# Side-chain swaps in a nanobody against a GIY-YIG nuclease family protein

The target was a GIY-YIG nuclease family protein, possibly a single domain of it, from a Deltaproteobacteria bacterium. All structures and binding effects here were predicted by computer, not measured at the bench.

Target sequence: MAEGRKRGIYLLLLHLRGPRSIEVGRLGRREFRAGWYLYVGSGMGGVLGRIRRHLRKGKRLRWHIDYLTEVAEVKEVFVKEAEKGEECAVARSLEGELQVIEGFGSSDCRCRGHLFYHPYGEHLRQVSIRALGGGESLKPEEVV

Starting nanobody sequence: EVQLVESGGGLVQAGGSLRLSCVASGITFGDDLSAWYRQPPGNERDWVATIPKTTIEYADSVKGRFTVSRDNAKNTLYLQMNSLEPEDTATYYCWDLDYRIWGQGTLVTVSS

This is the structural model for those sequences.
């Protein structure tokens, strides 16, 4: 990815080593099982810059995803140049195929949620690639 | 027309075995990711097993008792279920990632 100002959508593949009870801002207390999570987001002011922010620890907690990234490890990022509506389109396409974390990351849209769970990482990884339908797969250390 | 059709469900006593089949038509399964799910009465659909090209993975509740296989010549995905327990009672569905489609389901009832 050559330019941090390109508009796009991204999927974060996260691993949570053990179960956690997390107070997720105004969403309230949620129980997270150990396993794998997929977060669907967008960066209309620069998708790479947004992803870099998600990879930092100890930041001021602003979005629902910030609470999760403090305790879960981002294992892979999938990114594609895209327009704003595509974030919700991808999230909606996943609602029938994955367990959704209700209300997570979706307070300003009609989706059930933008965070999804699966116990088997490779299953979730393959679903992520197909749902995005193109773009790049990056390890966290490759996001510069 | 693209379809997945499950069969092989029925009534079985605890400790028994069943073999479920999922036949694809209008598509070829190939080596892409497929999965079995089940939906217990009154509950949401639960993941059972995933069969990718390399490593098959099972939900903890069925490991050692269930086996997934694929017969590409017959365009069929199988779920062999052994040592069945009453909590295995559910409608079982197959699912294909390439076409993002579900079968219609086959009911398995395990009695005491």
């Amino acid at each position: 990815m050559a330019e941090g100002r390109k508009r796009g959508i991204y999927l974060l593949l996260l691993h949570l080593r053990g179960p956690r009870s997390i107070e997720v801002g105004r969403l309230g207390r949620r129980e997270f099982r150990a396993g794998w999570y997929l977060y669907v987001g967008s960066g209309m002011g620069g998708v790479l810059g947004r992803i870099r922010r998600h990879l930092r620890k100890g930041k001021r907690l602003r979005w629902h995803i910030d609470y999760l990234t403090e305790v879960a490890e981002v294992k892979e990022v999938f990114v594609k140049e895209a327009e704003k509506g595509e974030e919700c389109a991808v999230a909606r396409s996943l609602e029938g195929e994955l367990q959704v974390i209700e209300g997570f990351g979706s307070s300003d849209c009609r989706c059930r949620g933008h965070l999804f769970y699966h116990p088997y990482g490779e299953h979730l990884r393959q679903v992520s690639i197909r749902a995005l339908g193109g773009g790049e797969s990056l390890k966290p250390e490759e996001v510069v | 027309e693209v379809q997945l059709v499950e069969s092989g469900g029925g009534l079985v006593q605890a400790g028994g075995s069943l073999r479920l089949s999922c036949v694809a038509s209008g598509i070829t399964f190939g080596d892409d990711l497929s999965a079995w799910y089940r939906q217990p009465p009154g509950n949401e659909r639960d993941w059972v097993a995933t069969i990718p090209k390399t490593t098959i993975e099972y939900a903890d509740s069925v490991k050692g008792r269930f086996t997934v296989s694929r017969d590409n010549a017959k365009n069929t995905l199988y779920l062999q279920m052994n040592s069945l327990e009453p909590e295995d009672t559910a409608t079982y569905y197959c699912w294909d990632l390439d076409y993002r489609i579900w079968g219609q389901g086959t009911l398995v009832t395990v009695s005491s």

Residues are numbered sequentially along each chain, not by an antibody scheme.

The starting design sat against two helical stretches of the target and a neighbouring loop. In CDR3, Leu97 lay on target Gln126, Val127 and Arg130, Trp95 on target Glu97 and His123, and Asp98 formed a salt bridge with target Arg130. Binder Arg100 hydrogen-bonded to target Ser93 and paired with target Glu97.

Leu33 of CDR1 rested on target His123 and Gln126. In CDR2, Thr50, Thr55 and Glu57 gathered around target Tyr120, with Thr50 also hydrogen-bonding to target His123. From the framework, Trp47 covered target His118, Pro119 and Tyr120, and Tyr37 hydrogen-bonded to the backbone of target Glu97.

Each variant carried one swap and was compared with the reference, the best design up to that point.

## 1. Glutamine in place of Ser34

Binder Ser34, in CDR1, had no persistent contact with the target. With glutamine there, predicted affinity was higher, and this variant became the reference. Gln34 made no lasting contact either, so the contacts did not explain the gain.

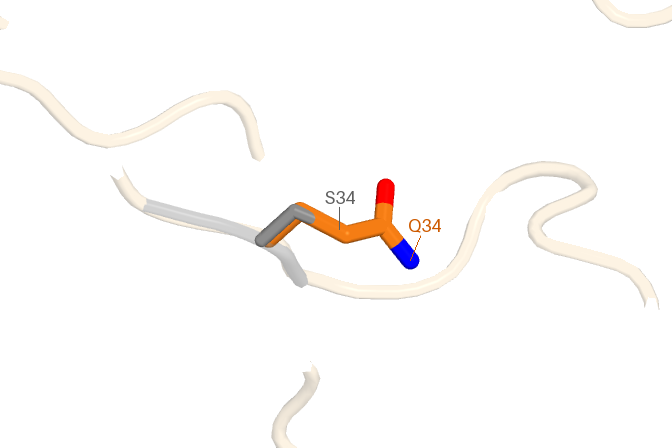
Glutamine in place of binder Ser34, with the old side chain gray and the new one orange; target residues, blue in these close-ups, are too distant to be drawn here. Only one of the repeated predictions is pictured each time, with dashes for its possible hydrogen bonds; the text counts only contacts that most of the models share.

## 2. Leucine in place of Thr54

Thr54, in the binder's CDR2, only grazed target Tyr120 and Glu122. Predicted binding was much weaker with leucine, and the swap was dropped. The variant could not be placed reliably on the target. Threonine's hydroxyl or compact shape may have supported the loop, but such light contacts hardly accounted for so large a loss.

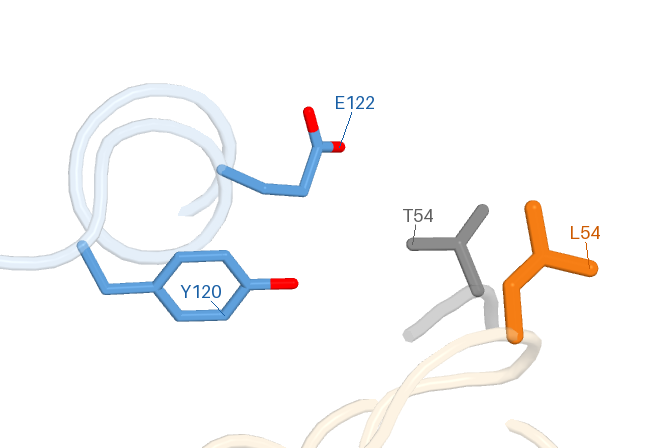
Leucine in place of binder Thr54, beside target Tyr120 and Glu122.

## 3. Glutamate in place of Leu97

Binder Leu97 lay against target Gln126, Val127 and Arg130. This swap was expected to reduce affinity sharply, so leucine stayed. No dependable binding arrangement emerged. Although Arg130 offered an opposite charge, a carboxylate pressed against Val127 would probably give up water and replace a useful nonpolar contact.

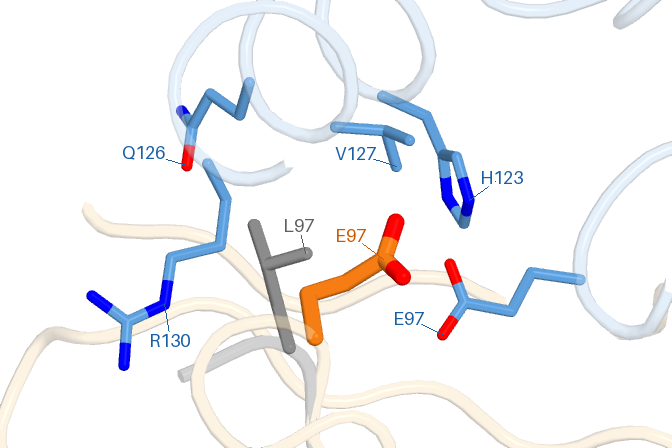
Glutamate in place of binder Leu97, overlaid on the reference pose near target Gln126, Val127 and Arg130.

## 4. Phenylalanine in place of Ala35

Ala35, in the binder's CDR1, made marginal contact with target His123. The variant's predicted affinity was far lower, and it was set aside. Its position on the target was uncertain. There may have been no room for a ring near His123, which binder Leu33, Thr50 and Trp95 had already surrounded in the starting design.

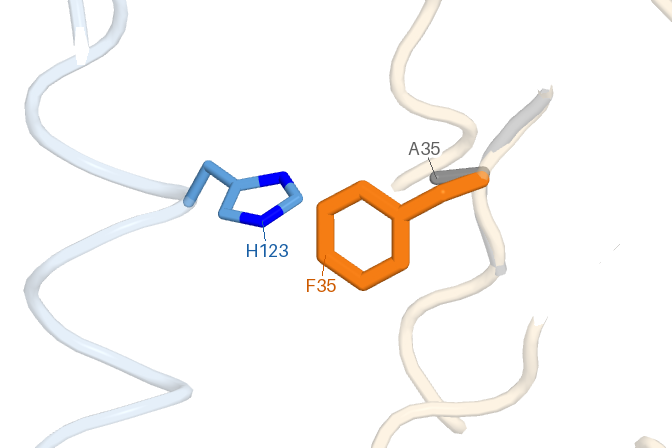
Phenylalanine in place of binder Ala35, overlaid on the reference pose beside target His123.

## 5. Asparagine in place of Leu33

Binder Leu33 rested on target His123 and Gln126. Asparagine made predicted binding much weaker and was not kept. The modelling gave no trustworthy complex. Asparagine is roughly leucine's shape but polar, which suggested that these target residues, though polar themselves, served as a surface for nonpolar packing.

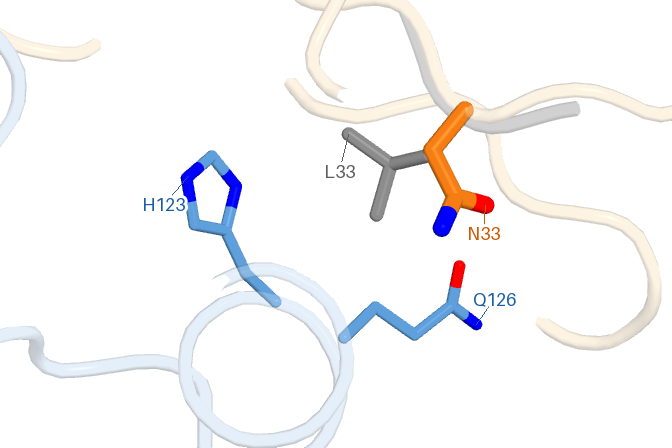
Asparagine in place of binder Leu33, overlaid on the reference pose with target His123 and Gln126.

## 6. Asparagine in place of Arg100

In the reference, binder Arg100 hydrogen-bonded to the side chain and backbone of target Ser93, formed a salt bridge with target Glu97, and leaned on target Arg130 and Ala131. A large drop in affinity was predicted for the swap, and arginine was retained. The variant found no convincing placement. Short and neutral, asparagine could not form the salt bridge and probably could not reach across the other partners.

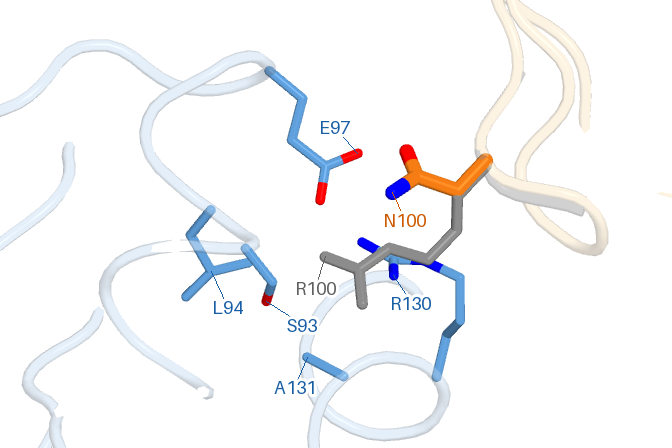
Asparagine in place of binder Arg100, among target Ser93, Leu94, Glu97, Arg130 and Ala131.

## 7. Valine in place of Leu33

This swap again changed the binder leucine lying on target His123 and Gln126. Predicted affinity was far lower, leaving the reference unchanged. How the variant would sit remained unresolved. Valine is nonpolar but shorter and branched nearer the backbone, so the position seemed to need leucine's reach as well as its hydrophobicity.

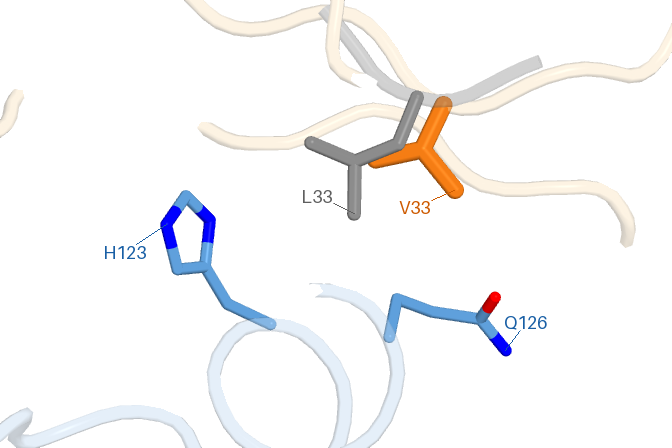
Valine in place of binder Leu33, next to target His123 and Gln126.

## 8. Alanine in place of Pro52

Binder Pro52, in CDR2, brushed target Tyr120 and Gln126. Predicted binding was essentially unchanged, and the swap was not adopted. Ala52 had no consistent target contact, while binder Thr55 now hydrogen-bonded to target Tyr120 through its side chain instead of its backbone. Proline's rigid ring apparently contributed little here.

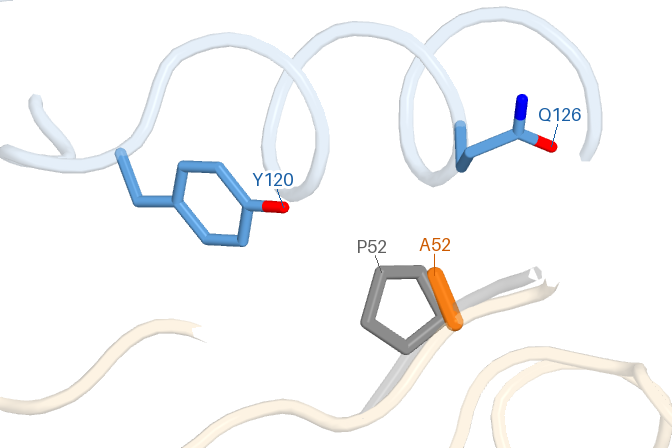
Alanine in place of binder Pro52, near target Tyr120 and Gln126.

## 9. Threonine in place of Leu97

The binder leucine on target Gln126, Val127 and Arg130 was changed to a smaller, uncharged residue. Threonine was expected to reduce affinity greatly and was discarded. It yielded no reliable model of the complex. Charge alone was therefore unlikely to explain the glutamate result; both swaps took away leucine's nonpolar surface.

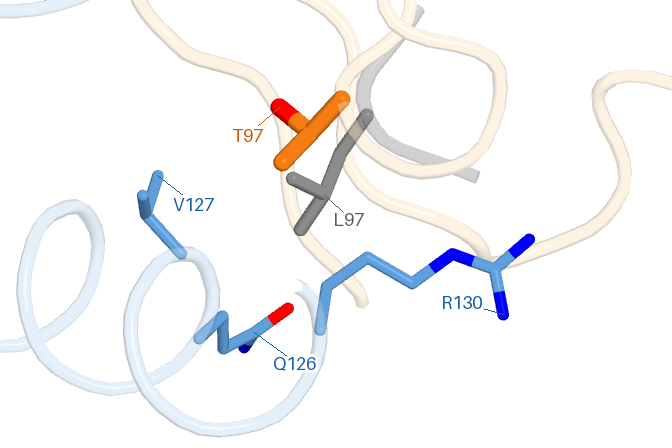
Threonine in place of binder Leu97, overlaid on the reference pose with target Gln126, Val127 and Arg130.

## 10. Phenylalanine in place of Leu33

Here an aromatic ring replaced the binder leucine touching target His123 and Gln126. Predicted binding was weaker, though the loss was smaller than with asparagine or valine, and Leu33 remained. Phe33 kept the contact with Gln126 but lay against target Glu122 instead of His123. A large nonpolar group seemed partly acceptable, with leucine's shape fitting His123 better.

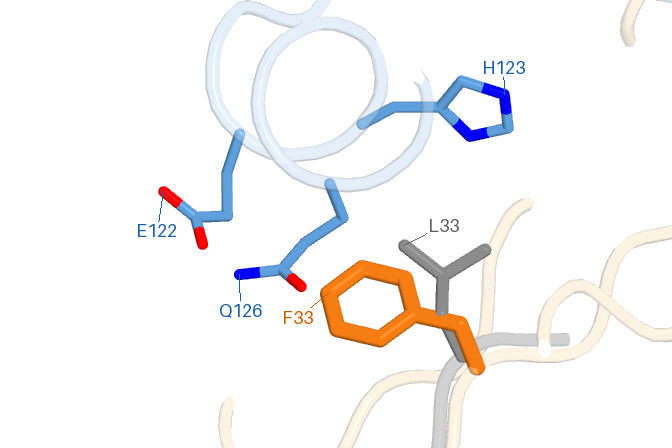
Phenylalanine in place of binder Leu33, with target Glu122, His123 and Gln126.

## 11. Histidine in place of Leu97

Binder Leu97, seated on target Gln126, Val127 and Arg130, was exchanged for a polar ring. Predicted affinity was much lower, and the reference stood. The bound orientation could not be established. Histidine has comparable bulk, so volume alone appeared insufficient. All three replacements were more polar than leucine, consistent with a hydrophobic contact centred on Val127.

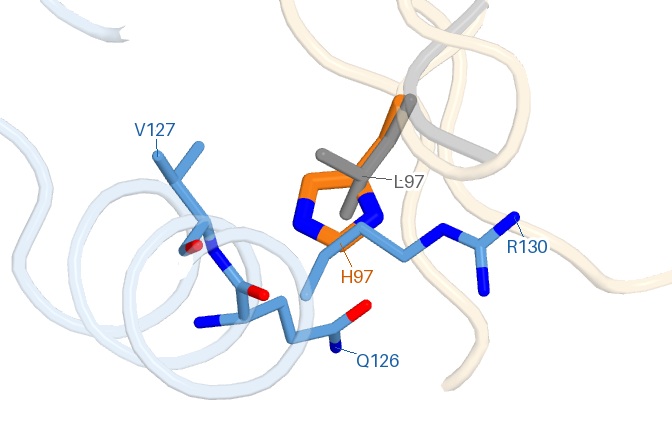
Histidine in place of binder Leu97, overlaid on the reference pose beside target Gln126, Val127 and Arg130.

## 12. Leucine in place of Pro52

Binder Pro52 sat at the fringe of the interface, just reaching target Tyr120 and Gln126. Leucine was expected to enhance affinity, and it joined Gln34 in the new reference. Leu52 lightly touched target Glu122 and Gln126, and the backbone of binder Thr55 lost its hydrogen bond to target Tyr120. Since alanine had been neutral, the gain more likely came from leucine's longer nonpolar side chain than from removing proline, though these slight contacts were thin evidence.

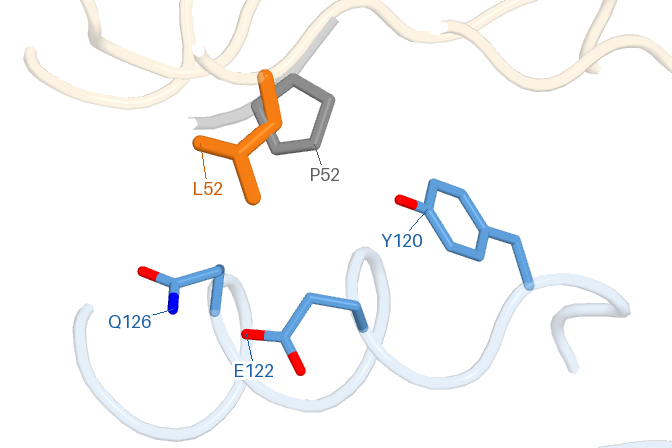
Leucine in place of binder Pro52, near target Tyr120, Glu122 and Gln126.

## 13. Threonine in place of Leu52

Binder Leu52 skimmed target Glu122 and Gln126. With threonine, predicted binding was weaker, so leucine was carried forward. Thr52 reached only Gln126, and only lightly. Binder Thr55 gained a hydrogen bond to target Tyr120, and binder Arg100 settled against target Glu97.

In the framework, however, Tyr37 lost its hydrogen bond to the backbone of target Glu97. Binder Glu44 lost a salt bridge with target Arg112, along with a like-charge approach to target Glu102. These distant changes suggested that the shorter side chain let the nanobody shift.

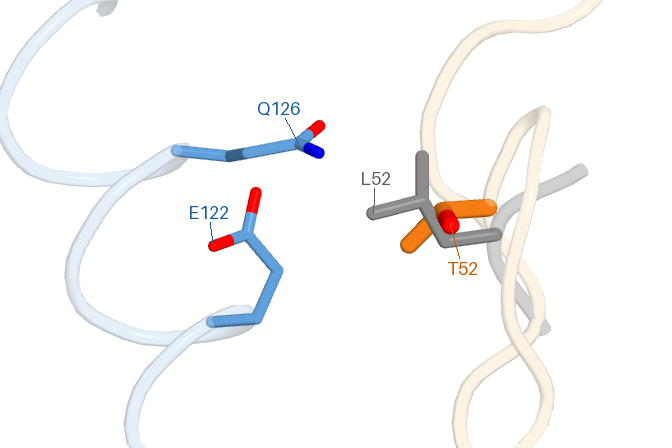
Threonine in place of binder Leu52, beside target Glu122 and Gln126.

## 14. Arginine in place of Thr55

By this stage, binder Thr55 had only a glancing contact with target Tyr120. Predicted affinity stayed about level, and threonine was kept. Arg55 touched Tyr120 just as faintly. The position probably faced enough solvent to accept a long, charged side chain without benefiting from it.

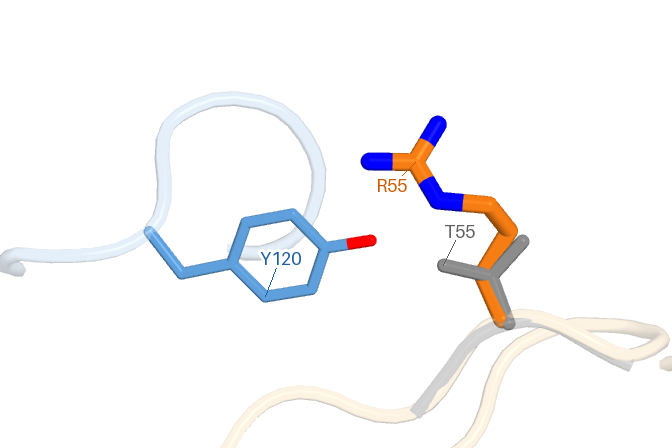
Arginine in place of binder Thr55, next to target Tyr120.

## 15. Asparagine in place of Asp98

Binder Asp98, in CDR3, held target Arg130 through a salt bridge and a hydrogen bond from its own backbone. Predicted binding was stronger with asparagine, and the variant became the reference. Asn98 kept the backbone bond and gave up the salt bridge, so no new contact explained the gain. An exposed ion pair can be worth little, and the neutral amide may have been less costly to withdraw from water.

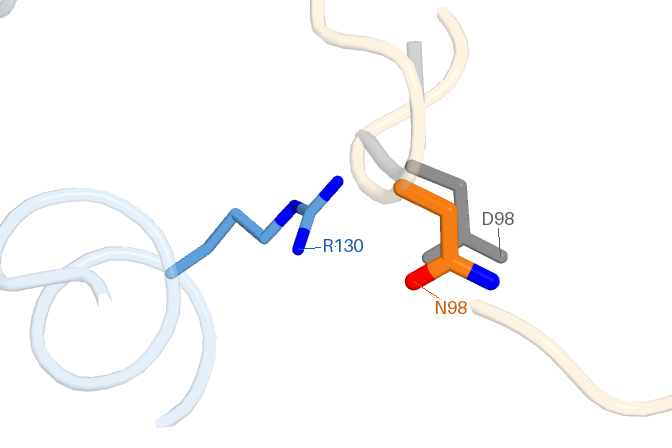
Asparagine in place of binder Asp98, with target Arg130.

## The resulting design

The best design carried glutamine in place of Ser34, leucine in place of Pro52 and asparagine in place of Asp98. Its predicted affinity was far higher than that of the starting nanobody, and its interface was modelled with confidence.

Final nanobody sequence: EVQLVESGGGLVQAGGSLRLSCVASGITFGDDLQAWYRQPPGNERDWVATILKTTIEYADSVKGRFTVSRDNAKNTLYLQMNSLEPEDTATYYCWDLNYRIWGQGTLVTVSS

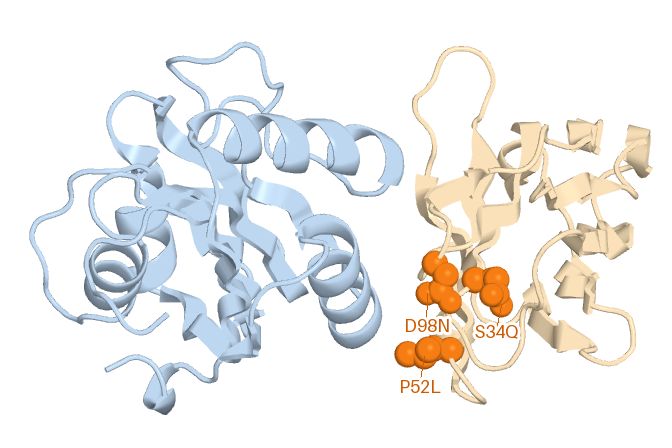
The whole final complex, with the target pale blue, the binder pale orange and the side chains that differ from the start as orange spheres.

## What the predictions favored

The predictions favored leucine at binder position 97, on target Gln126, Val127 and Arg130, and at position 33, on target His123 and Gln126. They also favored arginine at 100, whose length and charge suited target Ser93 and Glu97. Binder Tyr37, Glu44, Trp47, Thr50, Glu57, Trp95 and Trp102 completed the final interface but were never varied.

At the margins, predicted binding benefited from glutamine at binder position 34, leucine at 52 and neutral asparagine at 98, where the backbone bond to target Arg130 persisted without a salt bridge. Position 55 accepted threonine or arginine.

The swaps to avoid, by these predictions, were polar or charged residues at binder position 97; polar, shorter or aromatic ones at 33; asparagine at 100; and threonine in place of Leu52. Phenylalanine at 35 and leucine at 54 were also strongly disfavored, so a light contact did not mean that a position was free to grow.